# Tuning a nanobody against a DUF7024 protein

The surface this nanobody covered was mostly beta strand, with exposed nonpolar side chains, charged residues among them, and loops alongside. It belonged to a DUF7024 domain-containing protein from Mesorhizobium sp. Every structure and binding change described here was computed, not measured.

Target sequence: MALADEPEKFVRLTGFGAVESWGVWTDGELAMVEFEIAYGPAPTSLRLVLEPFLHAHRSEVAAELFINGTSIERRLFAARQDWKVALPPGSLLARHLTIGLRIENPASPRQLGLSSDERRLGLGLRLIELGG

Starting nanobody: EVQLVESGGGLVQAGESLRLSCAASGSISRFYAPGWYRQPPGKQREGVAAIASSGVPFYAESVKGRFAISKANAKNTVYLQMNSLRPEDTAVYYCKVGDDENPYWGQGTQVTVSS

Computed backbone of the complex, before any changes:
Amino acid sequence: MALADEPEKFVRLTGFGAVESWGVWTDGELAMVEFEIAYGPAPTSLRLVLEPFLHAHRSEVAAELFINGTSIERRLFAARQDWKVALPPGSLLARHLTIGLRIENPASPRQLGLSSDERRLGLGLRLIELGG
Amino acid sequence: EVQLVESGGGLVQAGESLRLSCAASGSISRFYAPGWYRQPPGKQREGVAAIASSGVPFYAESVKGRFAISKANAKNTVYLQMNSLRPEDTAVYYCKVGDDENPYWGQGTQVTVSS
């Protein structure tokens, strides 16, 4: 799993399920990844590897990406995507960077009759990386 | 340990406003990533709004432009201003603090919006 727990970076997840060996599912409409970067140069790029939760009545998941509360792009996920995003200058605010995902139609496997999983799934976050 | 007390719920007419408050007490070092969630009748609890440690707010699409989340760090309190309320906003509203590994939840406050 490629969620970075690097020595000079601290990562907090809000709005996700339990972290698994491959990554973590979003749970509900709102998910945030907060980075605190103690020292070093500000990152200039963001890479996300995201996989949609699909089922018989849904062939794509719509989600909107935010950087520090600013909407970057709404994207449709019909398959796993490797998404590379340039970070605007000044994105590291007081050594913090907040990545937000808003899921339009999260779905519960339990409510769909697929399993006992009660989470309301949207995207599986397989990797999140900051680059410079 | 953190204790959360919500207030401000009630019965209102469609189009009206309410302001919810959630006051945190106890071991306040965990007043991190406060947010509001709601459980509509017969449905699972869903996220409404959250505010990052940095102060950056996020909203569910269904409430964007109508609801505003804010916090008063000196009071360890998070607020939800709910404008232009609709019957589908009817739910028990819960505040939450902490990350996904260490969440703390309030007891909930009922909001009912009649048409």

Numbering runs sequentially along each chain, without an antibody scheme. Each variant was built on the parent sequence, meaning the best design up to that point.

## A50W

The binder's A50, in its CDR2 loop, only grazed target M32. With tryptophan there, the predicted grip on the target was tighter than before, and A50W entered the parent sequence. W50 lay against target T14, G15, L30, A31 and M32, probably covering nonpolar surface that alanine was too short to reach.

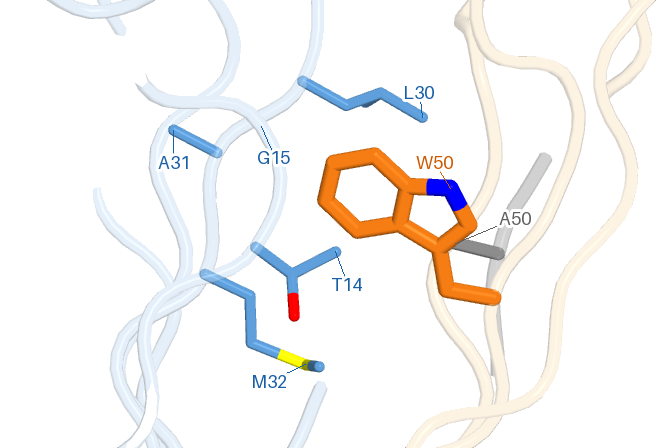
A50W, with the old side chain in gray, the new one in orange, and target T14, G15, L30, A31 and M32 in blue. In every panel, a dashed line is a polar contact in that particular model; the text follows the consensus of the predictions, so the two can differ.

## D100L

In CDR3, D100 hydrogen-bonded to the target backbone from L13 through F16. In simulations of the complex, the D100L variant was predicted to bind less favorably than the parent sequence. Leucine rested against target L13 and F16, but its side chain cannot form hydrogen bonds, and their loss likely outweighed that packing.

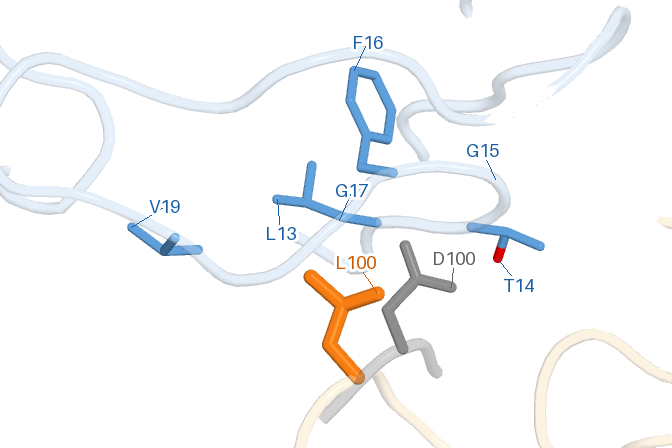
D100L beside target L13 through G17.

## S53H+V56H+P57Y+D99Q

In CDR2, S53 hydrogen-bonded to target E34 and touched H96, V56 leaned on target N68, and P57 brushed target G69. CDR3's D99 skimmed target R12 and L13. With all four substitutions in place, the binder was predicted to fall far short of the parent sequence. No reliable bound arrangement emerged, so the damage could not be traced to any one change.

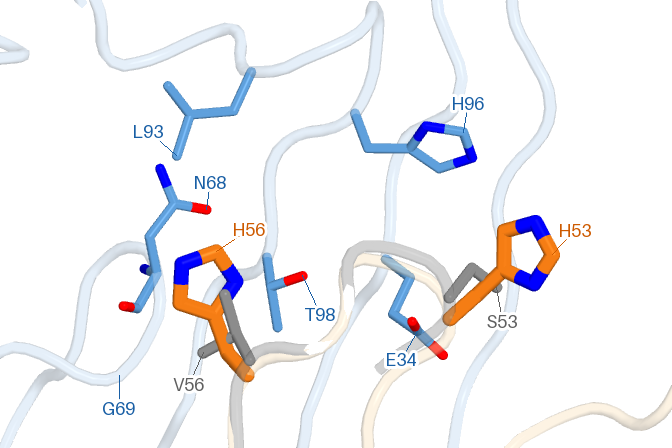
S53H and V56H near target E34, N68, H96 and T98.

## Y59L

Y59, in CDR2, used its backbone to hydrogen-bond with target R102. The Y59L variant's modelled grip was about as tight as before, and the parent sequence kept tyrosine. Leucine preserved the backbone bond, suggesting that the aromatic ring added little.

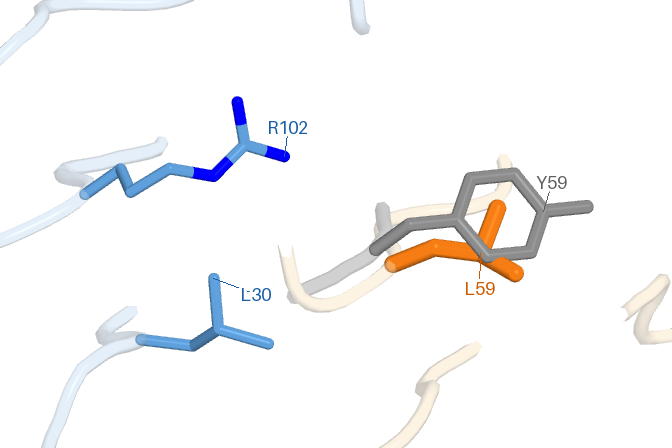
Y59L with target L30 and R102.

## F58K

The neighboring F58 sat on a hydrophobic patch formed by target L30, F66, G100 and L101. In simulations, the F58K variant's computed binding was far less favorable than that of the parent sequence. It could not be placed on the target with confidence, plausibly because burying a charged lysine on nonpolar surface is costly.

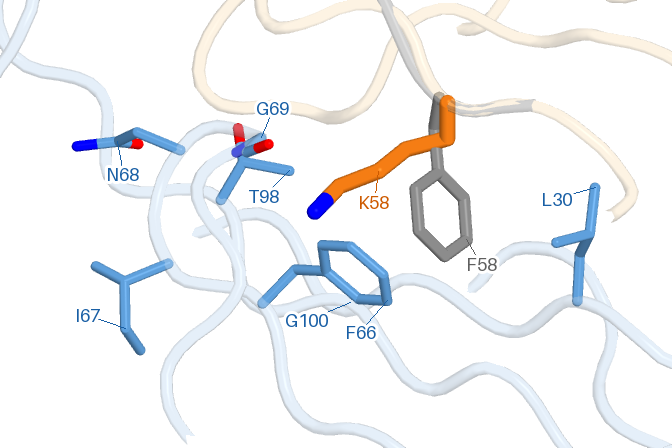
F58K laid onto the parent's pose, near target L30, F66, T98 and G100.

## F58L

The same phenylalanine, on the same hydrophobic patch, was next exchanged for leucine. With F58L in place, the binder was predicted to outbind the parent sequence by a wide margin, and the substitution was carried forward.

L58 still touched target L30, F66 and G100, though no longer L101. Nearby, binder A52 gained contact with target M32, and binder V56 with target T98, while binder D100 lost its hydrogen bond to target T14. A smaller side chain that was still nonpolar may have let CDR2 settle more snugly against the strands.

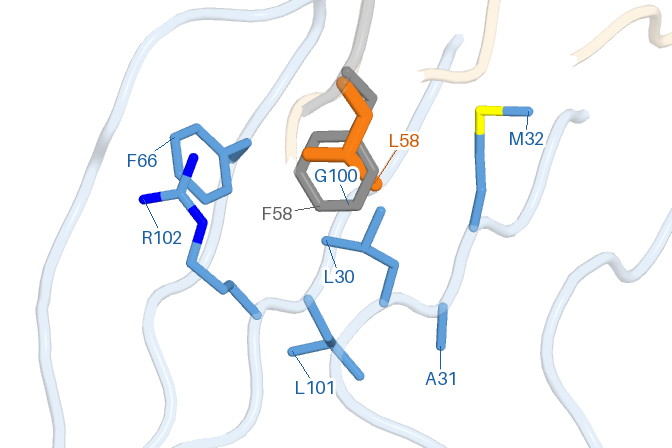
F58L among target L30, M32, F66, G100 and L101.

## W50V

The binder's W50 spanned target T14, G15 and L30 through M32. The W50V variant's computed grip was neither appreciably tighter nor looser, so tryptophan stayed. Valine kept contact with target L30 and M32, binder A33 reached target T14, and the backbone of binder R45 bonded to target R120. A modest nonpolar side chain seemed sufficient, perhaps helped by those new contacts.

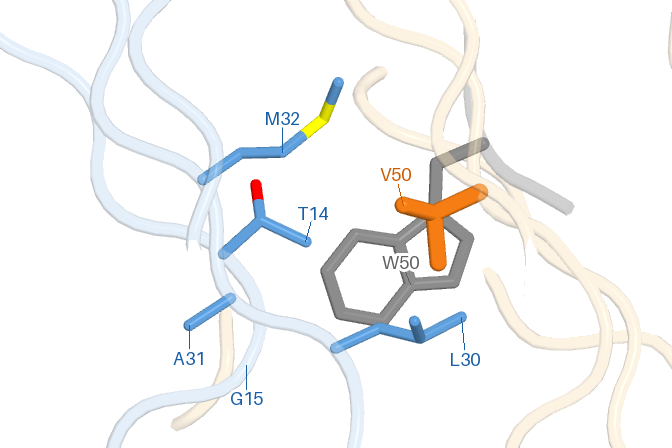
W50V against target T14, G15, L30, A31 and M32.

## D100N

The binder's D100 now touched target T14 and hydrogen-bonded to the backbone of G15 and F16. In the simulated complex, the D100N variant was predicted to bind less favorably than the parent sequence. Despite its similar shape, asparagine merely rested on target F16, and the missing hydrogen bonds were the likely cost.

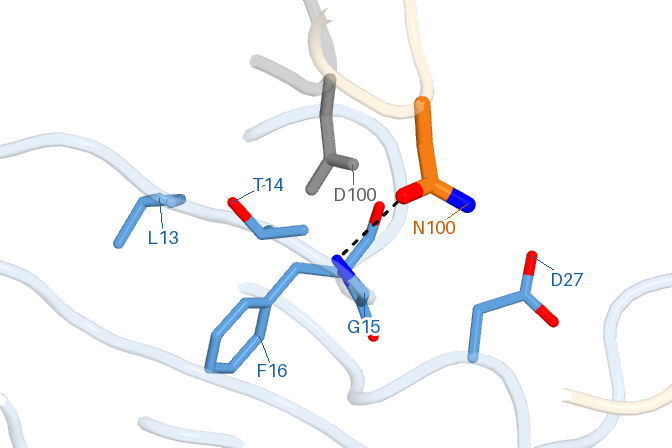
D100N beside target L13 through F16.

## D100Y

Tyrosine then replaced the same aspartate, the partner of target T14, G15 and F16. With D100Y in place, the binder was expected to underperform the parent sequence. The ring reached target G17, A18 and R119 but made no hydrogen bonds to the loop. As with leucine, packing seemed a poor trade for them.

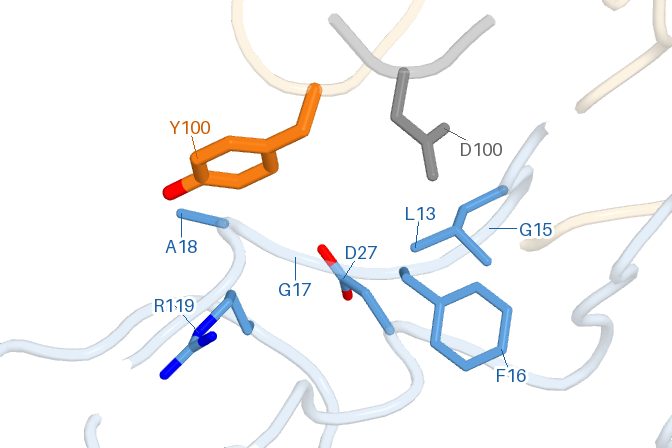
D100Y near target F16, G17, A18 and R119.

## A52R

The small A52 of CDR2 was tucked against target M32 and T98. The A52R variant's predicted grip was far looser than before. Modelling found no convincing complex, and a long, charged arginine probably could not fit where a methyl group had sat.

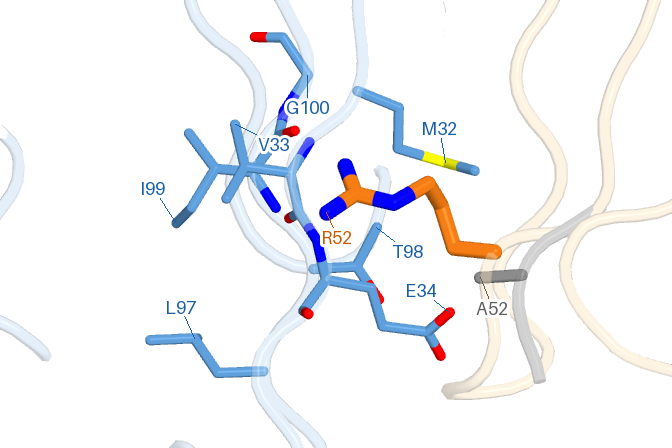
A52R laid onto the parent's pose, near target M32, E34 and T98.

## V56I

The binder's V56 lay against target N68 and T98. In simulations, the V56I variant was predicted to bind less favorably than the parent sequence. Isoleucine touched the same residues, so the contacts did not explain the drop.

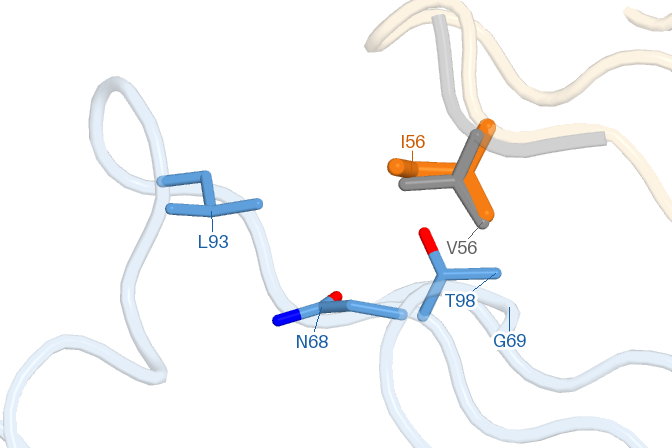
V56I with target N68, G69, L93 and T98.

## Y59I

The binder's Y59 still held target R102 through a backbone hydrogen bond. With Y59I in place, the binder was predicted to trail the parent sequence. The bond survived, leaving no clear cause in the contacts. Since leucine had been tolerated in an earlier parent, isoleucine's branching close to the backbone may have mattered.

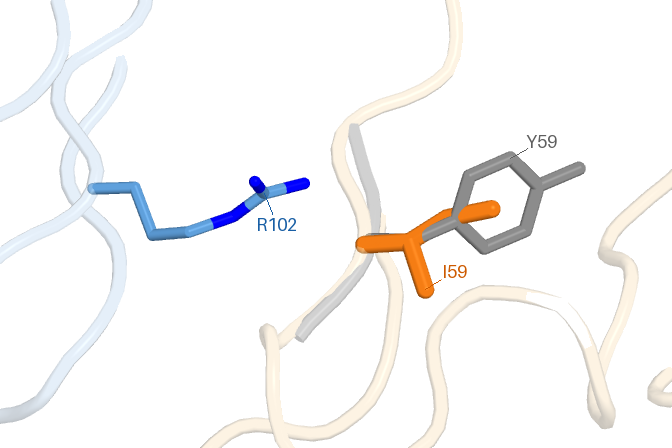
Y59I beside target R102.

## Y32F+A52L+Y59D+D99S

CDR1's Y32 leaned on target R12, and binder A52 on target M32 and T98. Binder Y59 bonded to target R102, while binder D99 grazed target L13. The combined variant's modelled grip was much looser than before.

Several new contacts nevertheless looked attractive: D59 formed a salt bridge with target R102, F32 added target E34, and L52 added target N68. However, binder V56 left target N68 and T98, and binder S53 lost its backbone bond to target E34. Extra bulk at position 52 may have displaced CDR2, though A52L was never tested alone.

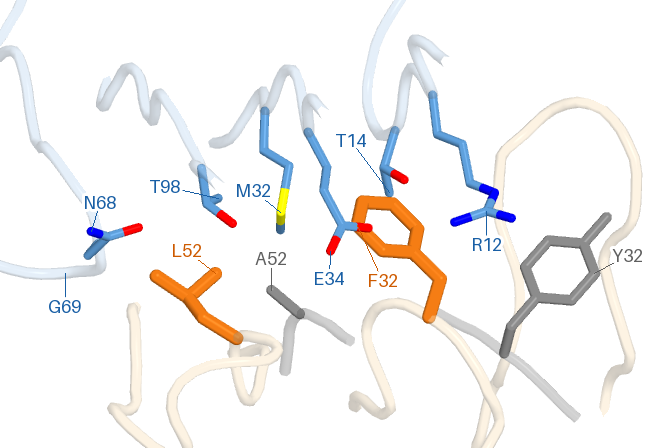
Y32F and A52L near target R12, M32, E34, N68 and T98.

## A52N+S54N+V56K+D99Y

In CDR2, A52 touched target M32 and T98, the S54 backbone bonded to target E34, and V56 met target N68 and T98. Binder D99 only brushed target L13. In simulations, this variant's computed binding was far less favorable than that of the parent sequence. It yielded no dependable structure. Crowding at positions 52 and 56 would fit the earlier results, but the individual effects could not be separated.

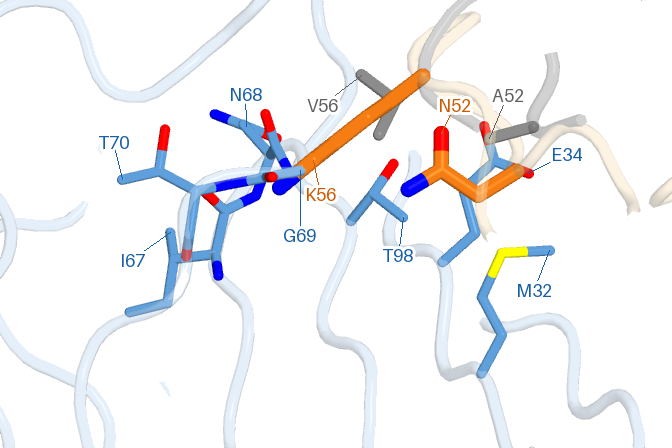
A52N and V56K laid onto the parent's pose, near target M32, N68 and T98.

## Y32G+W50V+S53N+D100N

Binder Y32 rested on target R12, and W50 covered target T14, G15 and L30 through M32. Binder S53 hydrogen-bonded to target R12 and E34 and touched H96, while D100 engaged target T14 through F16. With these four substitutions in place, the binder was predicted to outbind the parent sequence, and all were kept.

G32 only skimmed the target, but its neighbor A33 now pressed against target T14 and formed a backbone hydrogen bond with it. V50 retained target M32, and N53 kept the backbone bond to target E34. N100 touched target F16 and hydrogen-bonded to the backbone of G17.

Alone, W50V had been predicted to be neutral and D100N unfavorable. Removing bulky side chains may have let the loops reseat, giving asparagine a backbone partner it had lacked, but no single substitution could be credited.

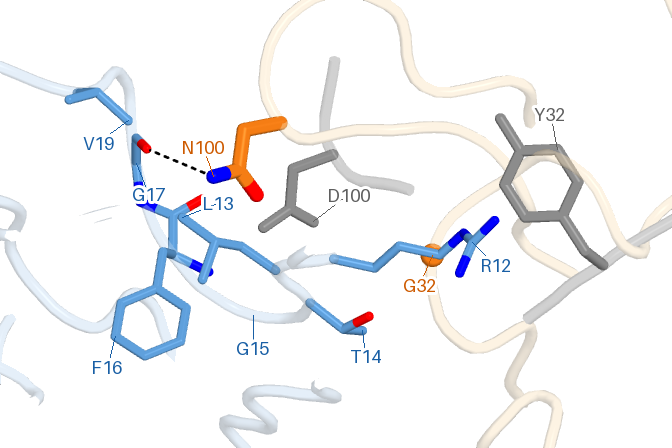
Y32G and D100N along target R12 through G17.

## What this target wanted from a binder

The best design was Y32G+A50V+S53N+F58L+D100N relative to the start. It had a confidently modelled interface and far better predicted binding than the starting nanobody.

Final nanobody: EVQLVESGGGLVQAGESLRLSCAASGSISRFGAPGWYRQPPGKQREGVAVIANSGVPLYAESVKGRFAISKANAKNTVYLQMNSLRPEDTAVYYCKVGDNENPYWGQGTQVTVSS

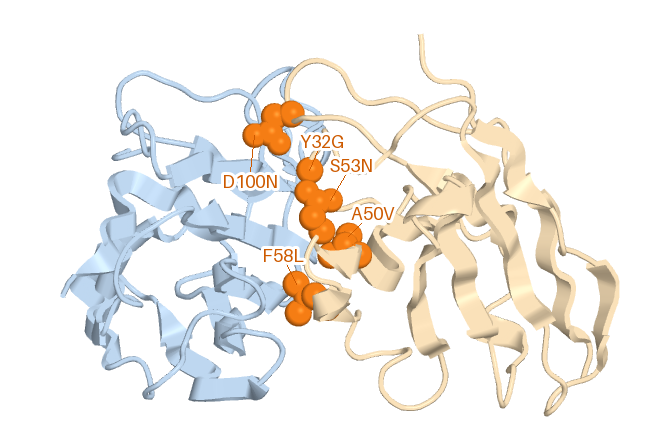
The final complex, with the target in pale blue, the binder in pale orange, and side chains that differ from the start as orange spheres.

The predictions favored compact nonpolar side chains where CDR2 met the target's strands. Leucine at binder position 58, on target L30, F66 and G100, was the clearest case. Position 50 suited valine or tryptophan against target M32, while alanine at 52 and valine at 56 fared best beside target T98.

Around that core, the favored designs kept polar anchors. The binder backbone bonded to target E34 at positions 53 and 54, and to target R102 at 59. Position 100 did best when it hydrogen-bonded to the target's G15 to G17 loop, through aspartate or, in the final combination, asparagine.

The predictions argued against lysine at 58, isoleucine at 56 or 59, and leucine or tyrosine at 100, and every variant that enlarged position 52 or 56 lost ground. A close fit seemed to matter more on this surface than bigger side chains.